# Mutating a minibinder against an HTH arsR-type protein

The target is an HTH arsR-type domain-containing protein from the Parcubacteria group.

Target sequence: MSKHWVNIFKALGNINRIKIITMLVSGKSMTVTEISQEIKVSLKSTSRHLFILKNMELLESEGKNGHVFYSINKNAPVDFKQAIKLFC

Starting binder: SNLKGMSKKERKEFIKELEKTKNAFAKAHKGVLQLKIDAIKNSKDYSEKKIKKLQRAKKRVDIFGERVLRDVKN

In silico complex, binder last:
Amino acid sequence: MSKHWVNIFKALGNINRIKIITMLVSGKSMTVTEISQEIKVSLKSTSRHLFILKNMELLESEGKNGHVFYSINKNAPVDFKQAIKLFC
Amino acid sequence: SNLKGMSKKERKEFIKELEKTKNAFAKAHKGVLQLKIDAIKNSKDYSEKKIKKLQRAKKRVDIFGERVLRDVKN
């Protein structure tokens, strides 16, 4: 059962992380710079939020052509994926 | 892992942390919804129907968080 709900609520417990997840919920991937520009938050703060979400294993990252792209982790709990569809 | 493999102390600490993080989630999301309500109240396009819809959304955030907490406890 859902020990990961602590991480899910942590992820969604901050407005900027809600914004980041909302942009990624459709399955697209984005760089730190693209995310920073879209949510209008500094690169430093954006990187910190992405680091938090990746450490919770809710986002994944992939290197492509010298850039790092973030997306919803394919192996994230189903409960997380369903929650973000409901609220994001 | 699930709560069945936890000691009574570990279960109590997990439930406490879950409730703390649930409250943080609810506060953040309801805060976004309240800003939308305030913007409507201060606009020329005031609409009680839109405000009521957002107020119901705030209640759904709390209902969802409490349901998760209840399901984890059971």

All structures here are computed, and every effect on binding comes from a calculated interface score rather than an experiment.

## The middle of helix 1 and the end of helix 2

What does Thr21Asp do in the binder's first helix?

Prediction: The candidate scores far below the starting design. Like threonine, aspartate lies against target Phe9 and Lys10, but binder Phe14 loses target Lys3. A carboxylate is costly to shield from water and probably suits the neighbouring aromatic ring poorly.

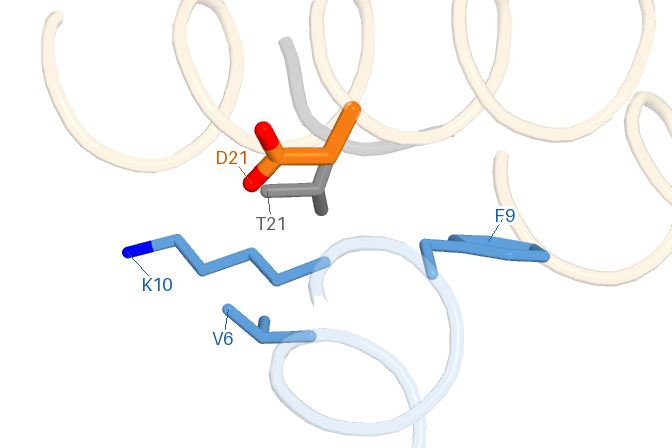
Thr21Asp beside target Val6, Phe9 and Lys10, with the old side chain gray, the new one orange and target residues blue. The close-ups each come from a single predicted structure, whose polar contacts are dashed; the discussion ignores those that don't recur across predictions.

How does Leu69Phe, in the second helix, compare?

Prediction: It scores above the start and becomes the working design. Neither side chain keeps a steady contact with the target, and binder His29 loses its hydrogen bond to the backbone of target Phe87. The contacts do not explain the gain.

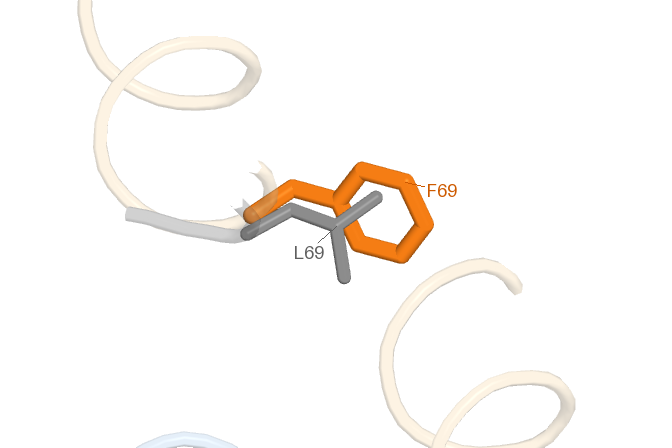
Leu69Phe, with no target residue near enough to draw.

What happens when Thr21Asp is made with Phe69 in place?

Prediction: Predicted affinity is much lower than for the working design. Aspartate now forms a salt bridge with target Lys10 but leaves target Phe9, while binder Phe14 and Leu18 lose target Lys3 and Trp5, respectively. The charge pair apparently cannot replace nonpolar contact.

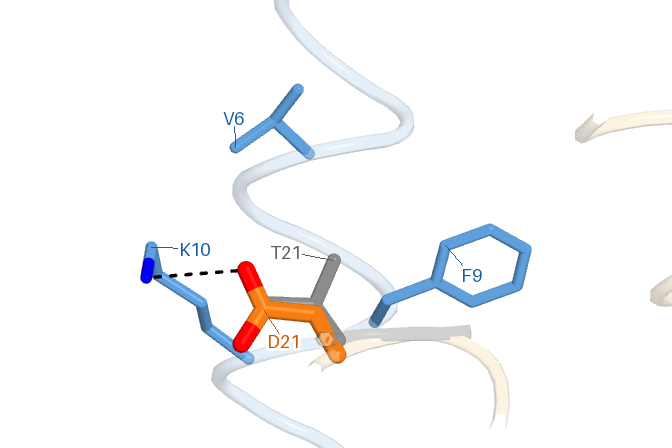
Thr21Asp on the Phe69 binder, near target Val6, Phe9 and Lys10.

What comes of Leu18Thr/Ala24Lys, both in helix 1?

Prediction: The pair scores far below the working design, and the model cannot place the binder reliably. Leu18 had covered target Trp5, Val6 and Phe9, while Ala24 grazed target Gly13. A smaller, polar threonine could leave that hydrophobic patch exposed, or lysine could crowd the target backbone; their effects cannot be separated.

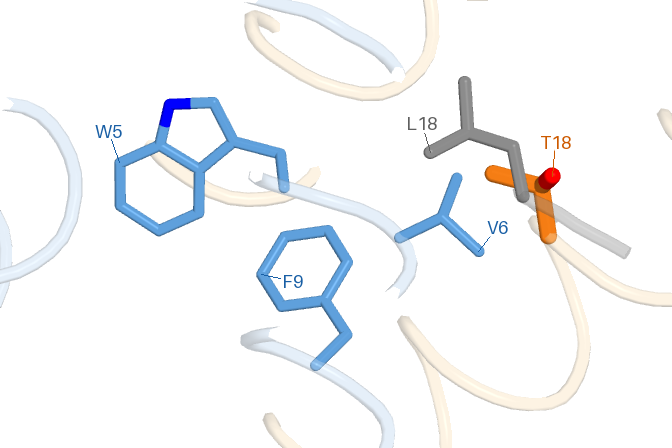
Leu18Thr with target Trp5, Val6 and Phe9.

And Thr21Ala?

Prediction: Predicted affinity is lower. Alanine retains target Phe9 but no longer reaches target Lys10, and a new contact between binder Val72 and target Ser2 does not compensate. Position 21 seems to benefit from enough nonpolar surface to meet both Phe9 and the lysine's hydrocarbon stem.

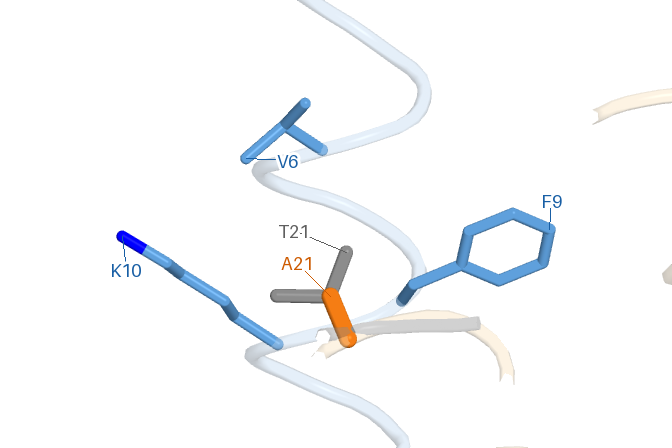
Thr21Ala alongside target Val6, Phe9 and Lys10.

## The target's chain ends and the binder's periphery

How does Leu3Gln/Phe64Ile, in the opening loop and helix 2, fare?

Prediction: It scores below the working design. Binder position 3 trades contact with target Met1 for a light touch on Ser2. Phe64 had spanned target Trp5, Leu86 and Phe87; the shorter isoleucine misses Trp5. Either change may be responsible, and the decline comes even though binder His29 regains its hydrogen bond to the target Phe87 backbone.

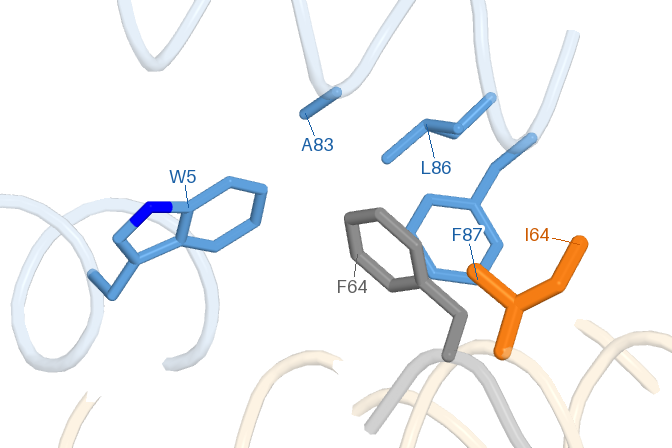
Phe64Ile among target Trp5, Ala83, Leu86 and Phe87.

What is the effect of Phe14Tyr/Gly65Arg, one mutation in each helix?

Prediction: Predicted affinity is far lower, and the binding arrangement becomes uncertain. Phe14 had rested against target Lys3 and Val6, and Gly65 lay just within reach of target Phe9. Arginine may not fit where glycine sat so near the ring, although tyrosine's added hydroxyl could also contribute.

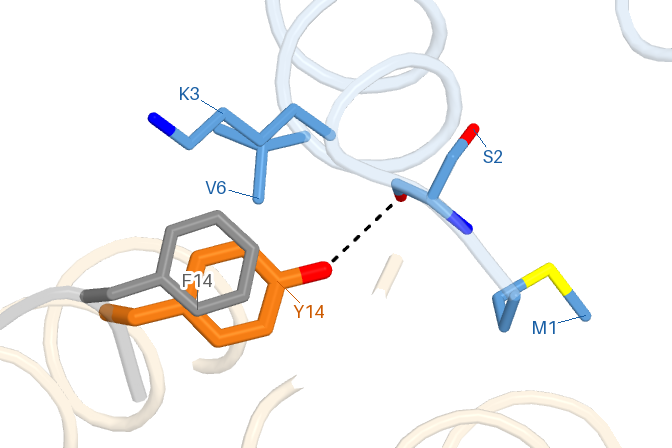
Phe14Tyr near target Met1, Ser2, Lys3 and Val6.

What about Phe64Met by itself?

Prediction: This candidate scores well below the working design. Methionine only brushes target Leu86, giving up the phenylalanine's contacts with target Trp5 and Phe87. Since isoleucine also lost Trp5, a broad, rigid ring appears better able to bridge the target's two terminal helices than these aliphatic side chains.

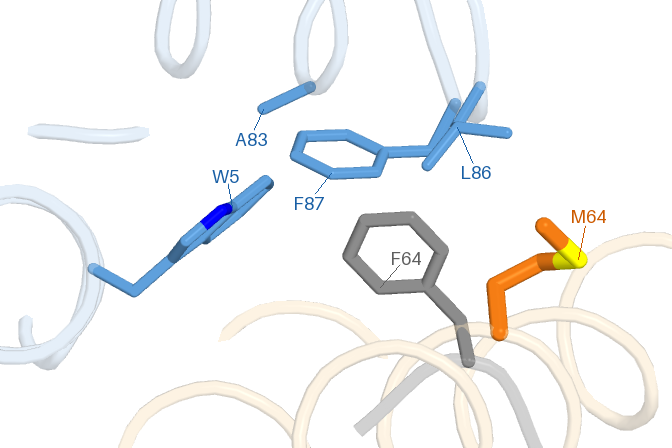
Phe64Met facing target Trp5, Ala83, Leu86 and Phe87.

Where does Asn2Tyr/Thr21His land?

Prediction: Far below the working design in score. In the binder's loop, tyrosine lies against target Met1 and Ser2 but lacks asparagine's hydrogen bond to Ser2. Histidine keeps target Phe9 and Lys10. Binder Phe14 gains target Ser2, while the salt bridge from binder Glu17 to target Lys10 disappears. A polar imidazole may disturb that neighbourhood, but the loop mutation could share the blame.

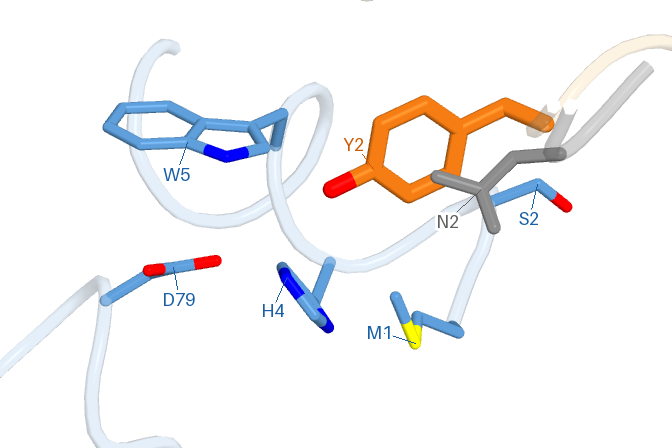
Asn2Tyr with target Met1, Ser2, His4, Trp5 and Asp79.

What does Ile40Val, late in helix 1, do?

Prediction: The score is essentially unchanged, and the mutation is not kept. Neither residue holds a contact with the target, so removing a methyl group here plausibly matters little. Elsewhere, binder Val72 picks up target Ser2 without evident benefit.

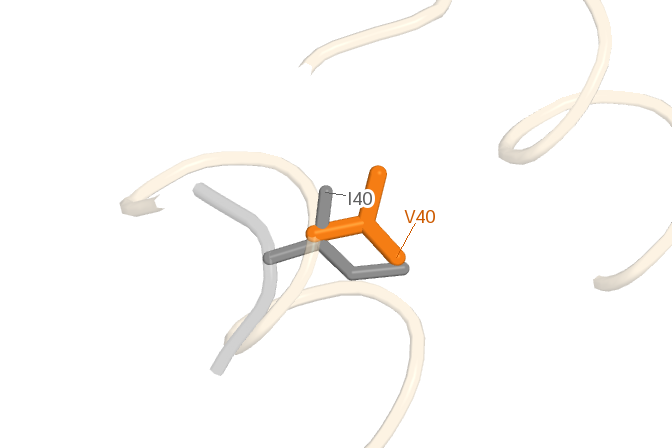
Ile40Val, too distant from the target for any of its residues to be drawn.

How does the binder respond to Val68Leu in helix 2?

Prediction: Its predicted affinity is much lower, with no dependable model of the complex. Valine had nestled against target Trp5 and Phe9. Leucine is also hydrophobic but longer and differently branched, which suggests that this space demands a compact shape.

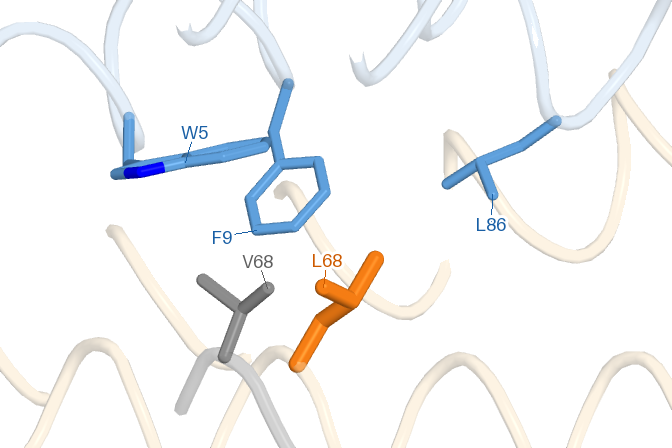
Val68Leu next to target Trp5, Phe9 and Leu86.

## The later turns of helix 1

What follows from Asn2Ser/His29Ala?

Prediction: Predicted affinity is higher, and both mutations join Leu69Phe in the working design. Binder position 2 drops its hydrogen bond to target Ser2 and keeps only a faint contact. His29 had touched target Leu12, Ile18 and Phe87 and hydrogen-bonded to the Leu12 backbone; alanine retains just Phe87.

However, binder Leu33 now meets target Phe87, and binder Lys36 hydrogen-bonds to that residue's backbone. A smaller side chain at 29 may let the helix settle closer, though this candidate does not isolate either mutation.

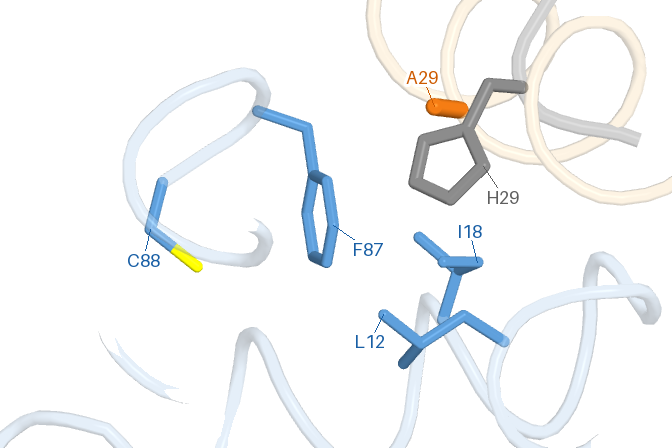
His29Ala with target Leu12, Ile18, Phe87 and Cys88.

What happens next door, with Ala28Leu?

Prediction: It scores far below the new working design. Alanine sat against target Gly13 and Asn14. Leucine keeps those and adds target Ile15 and Ile18, but binder Val32 loses Ile15. The larger side chain probably wedges the helix away from a surface that alanine approaches closely, so extra contacts need not mean a better fit.

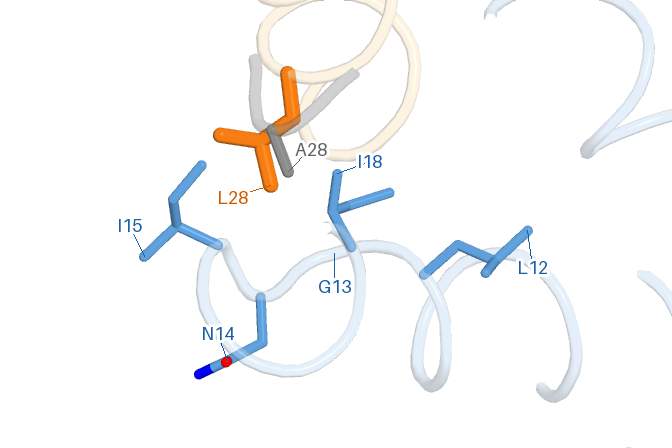
Ala28Leu against target Leu12, Gly13, Asn14, Ile15 and Ile18.

How does Ser2Asn/Leu33Met compare?

Prediction: It scores about level with the working design, which stays as it is. The restored asparagine only skims target Met1 and Ser2, and methionine takes over leucine's contact with target Phe87. Binder Lys36 loses its hydrogen bond to the Phe87 backbone, suggesting that this bond is dispensable and that either hydrophobic side chain can serve at 33.

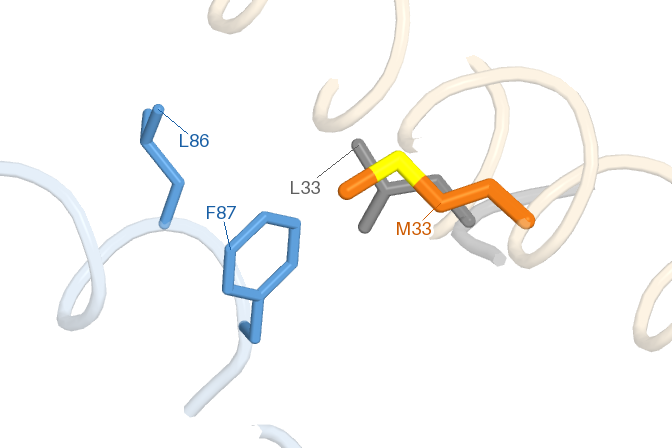
Leu33Met beside target Leu86 and Phe87.

## The helical face around target Phe9

What is the result of Phe25Ile/Val72Ile, one in each helix?

Prediction: Predicted affinity is far lower, and the binder's placement is unresolved. Phe25 had reached target Phe9, Leu12, Leu86 and Phe87, while Val72 touched target Trp5. Isoleucine may underfill the hydrophobic hollow at 25, crowd the tryptophan at 72, or both.

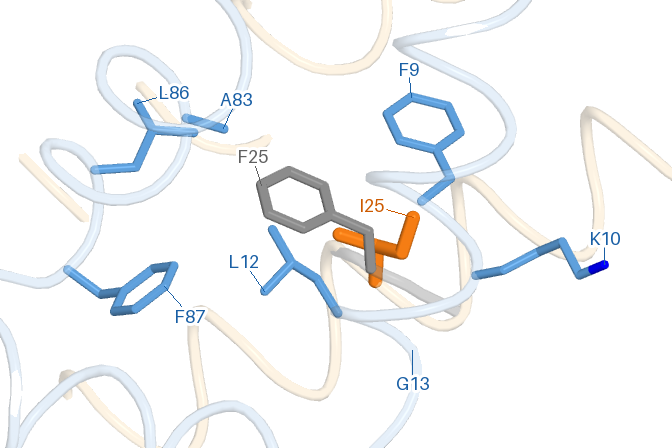
Phe25Ile amid target Phe9, Leu12, Leu86, Phe87 and their neighbours.

And Thr21Trp/Leu35Tyr, both in helix 1?

Prediction: The score hardly moves, and neither mutation is carried forward. Tryptophan maintains contact with target Phe9 and Lys10. Tyrosine lacks leucine's marginal contacts with target Ile15 and Lys19, and binder Ala28 loses target Gly13. Unless the mutations offset each other, position 21 has room for bulk. Its earlier variants may therefore have suffered from polarity or, with alanine, too little nonpolar surface.

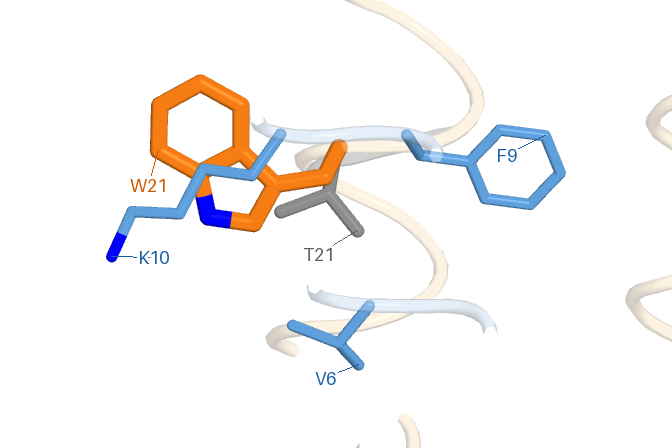
Thr21Trp by target Val6, Phe9 and Lys10.

What does Ser2Asn/Ala26Val change?

Prediction: Predicted affinity is about the same, so the working design stands. Binder position 2 loses its faint contact with target Ser2, and position 26 has no lasting target contact with either side chain. Asparagine has again returned without an apparent cost, hinting that His29Ala drove the earlier gain, although each reversal came with another mutation.

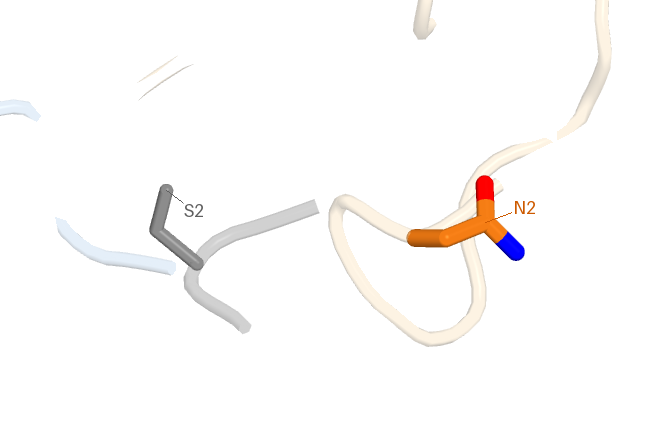
Ser2Asn, with the old binder laid onto the new pose and no target residue close enough to draw.

How does Phe25Leu/Val68Phe, spanning both helices, fare?

Prediction: It scores far below the working design and yields no trustworthy binding geometry. The mutations remove the ring that met target Phe9, Leu12, Leu86 and Phe87 and add one where valine fitted against target Trp5 and Phe9. Aromatic bulk apparently cannot simply be moved between these sites. The result agrees with the earlier changes at 25 and 68, without showing which matters more.

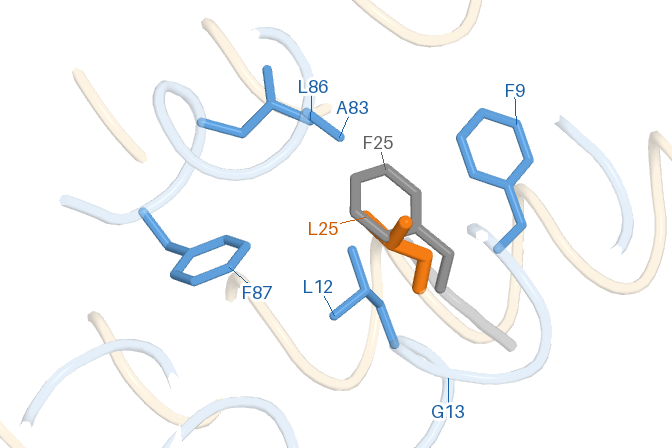
Phe25Leu with target Phe9, Leu12, Leu86, Phe87 and nearby residues.

## What this target wants from a binder

The best design carries Asn2Ser/His29Ala/Leu69Phe. It scores far above the start, and its interface is predicted with confidence.

Final binder: SSLKGMSKKERKEFIKELEKTKNAFAKAAKGVLQLKIDAIKNSKDYSEKKIKKLQRAKKRVDIFGERVFRDVKN

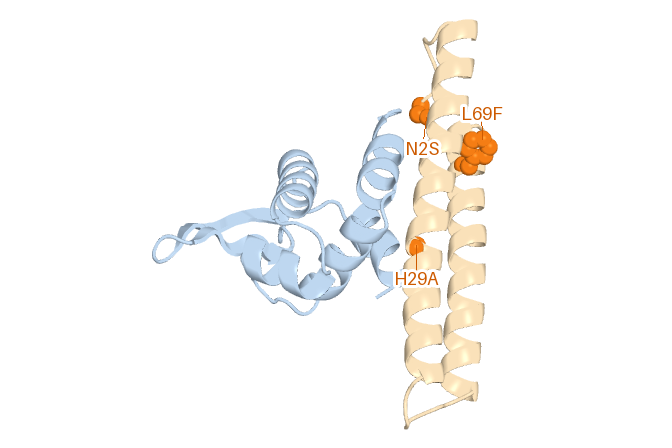
The final complex, with the target pale blue, the binder pale orange and side chains that differ from the start as orange spheres.

The predictions favor a closely fitted hydrophobic face over target Trp5, Val6, Phe9, Leu12, Leu86 and Phe87. On the binder, they favor an aromatic ring at 64 and compact valine at 68. Phe14, Leu18 and Phe25 also appear to carry the interface, though they were changed only in paired mutations.

Binder position 21 seems to need nonpolar surface reaching target Phe9 and Lys10, supplied by threonine or possibly tryptophan, with binder Glu17 providing the salt bridge to Lys10. Alanine is favored at 28, against target Gly13 and Asn14, and probably at 29. Beyond them, binder Val32 covers target Ile15 and Ile18, and leucine or methionine at 33 meets target Phe87. Phe69 helps the score for reasons the contacts do not reveal, while binder positions 26 and 40 seem to tolerate modest changes.

The predictions argue against aspartate or alanine at 21, extra bulk at 28 or 68, and replacing the ring at 64, or probably 25, with an aliphatic chain. Against this target, they reward side chains that fit the available space more consistently than added contacts or hydrogen bonds.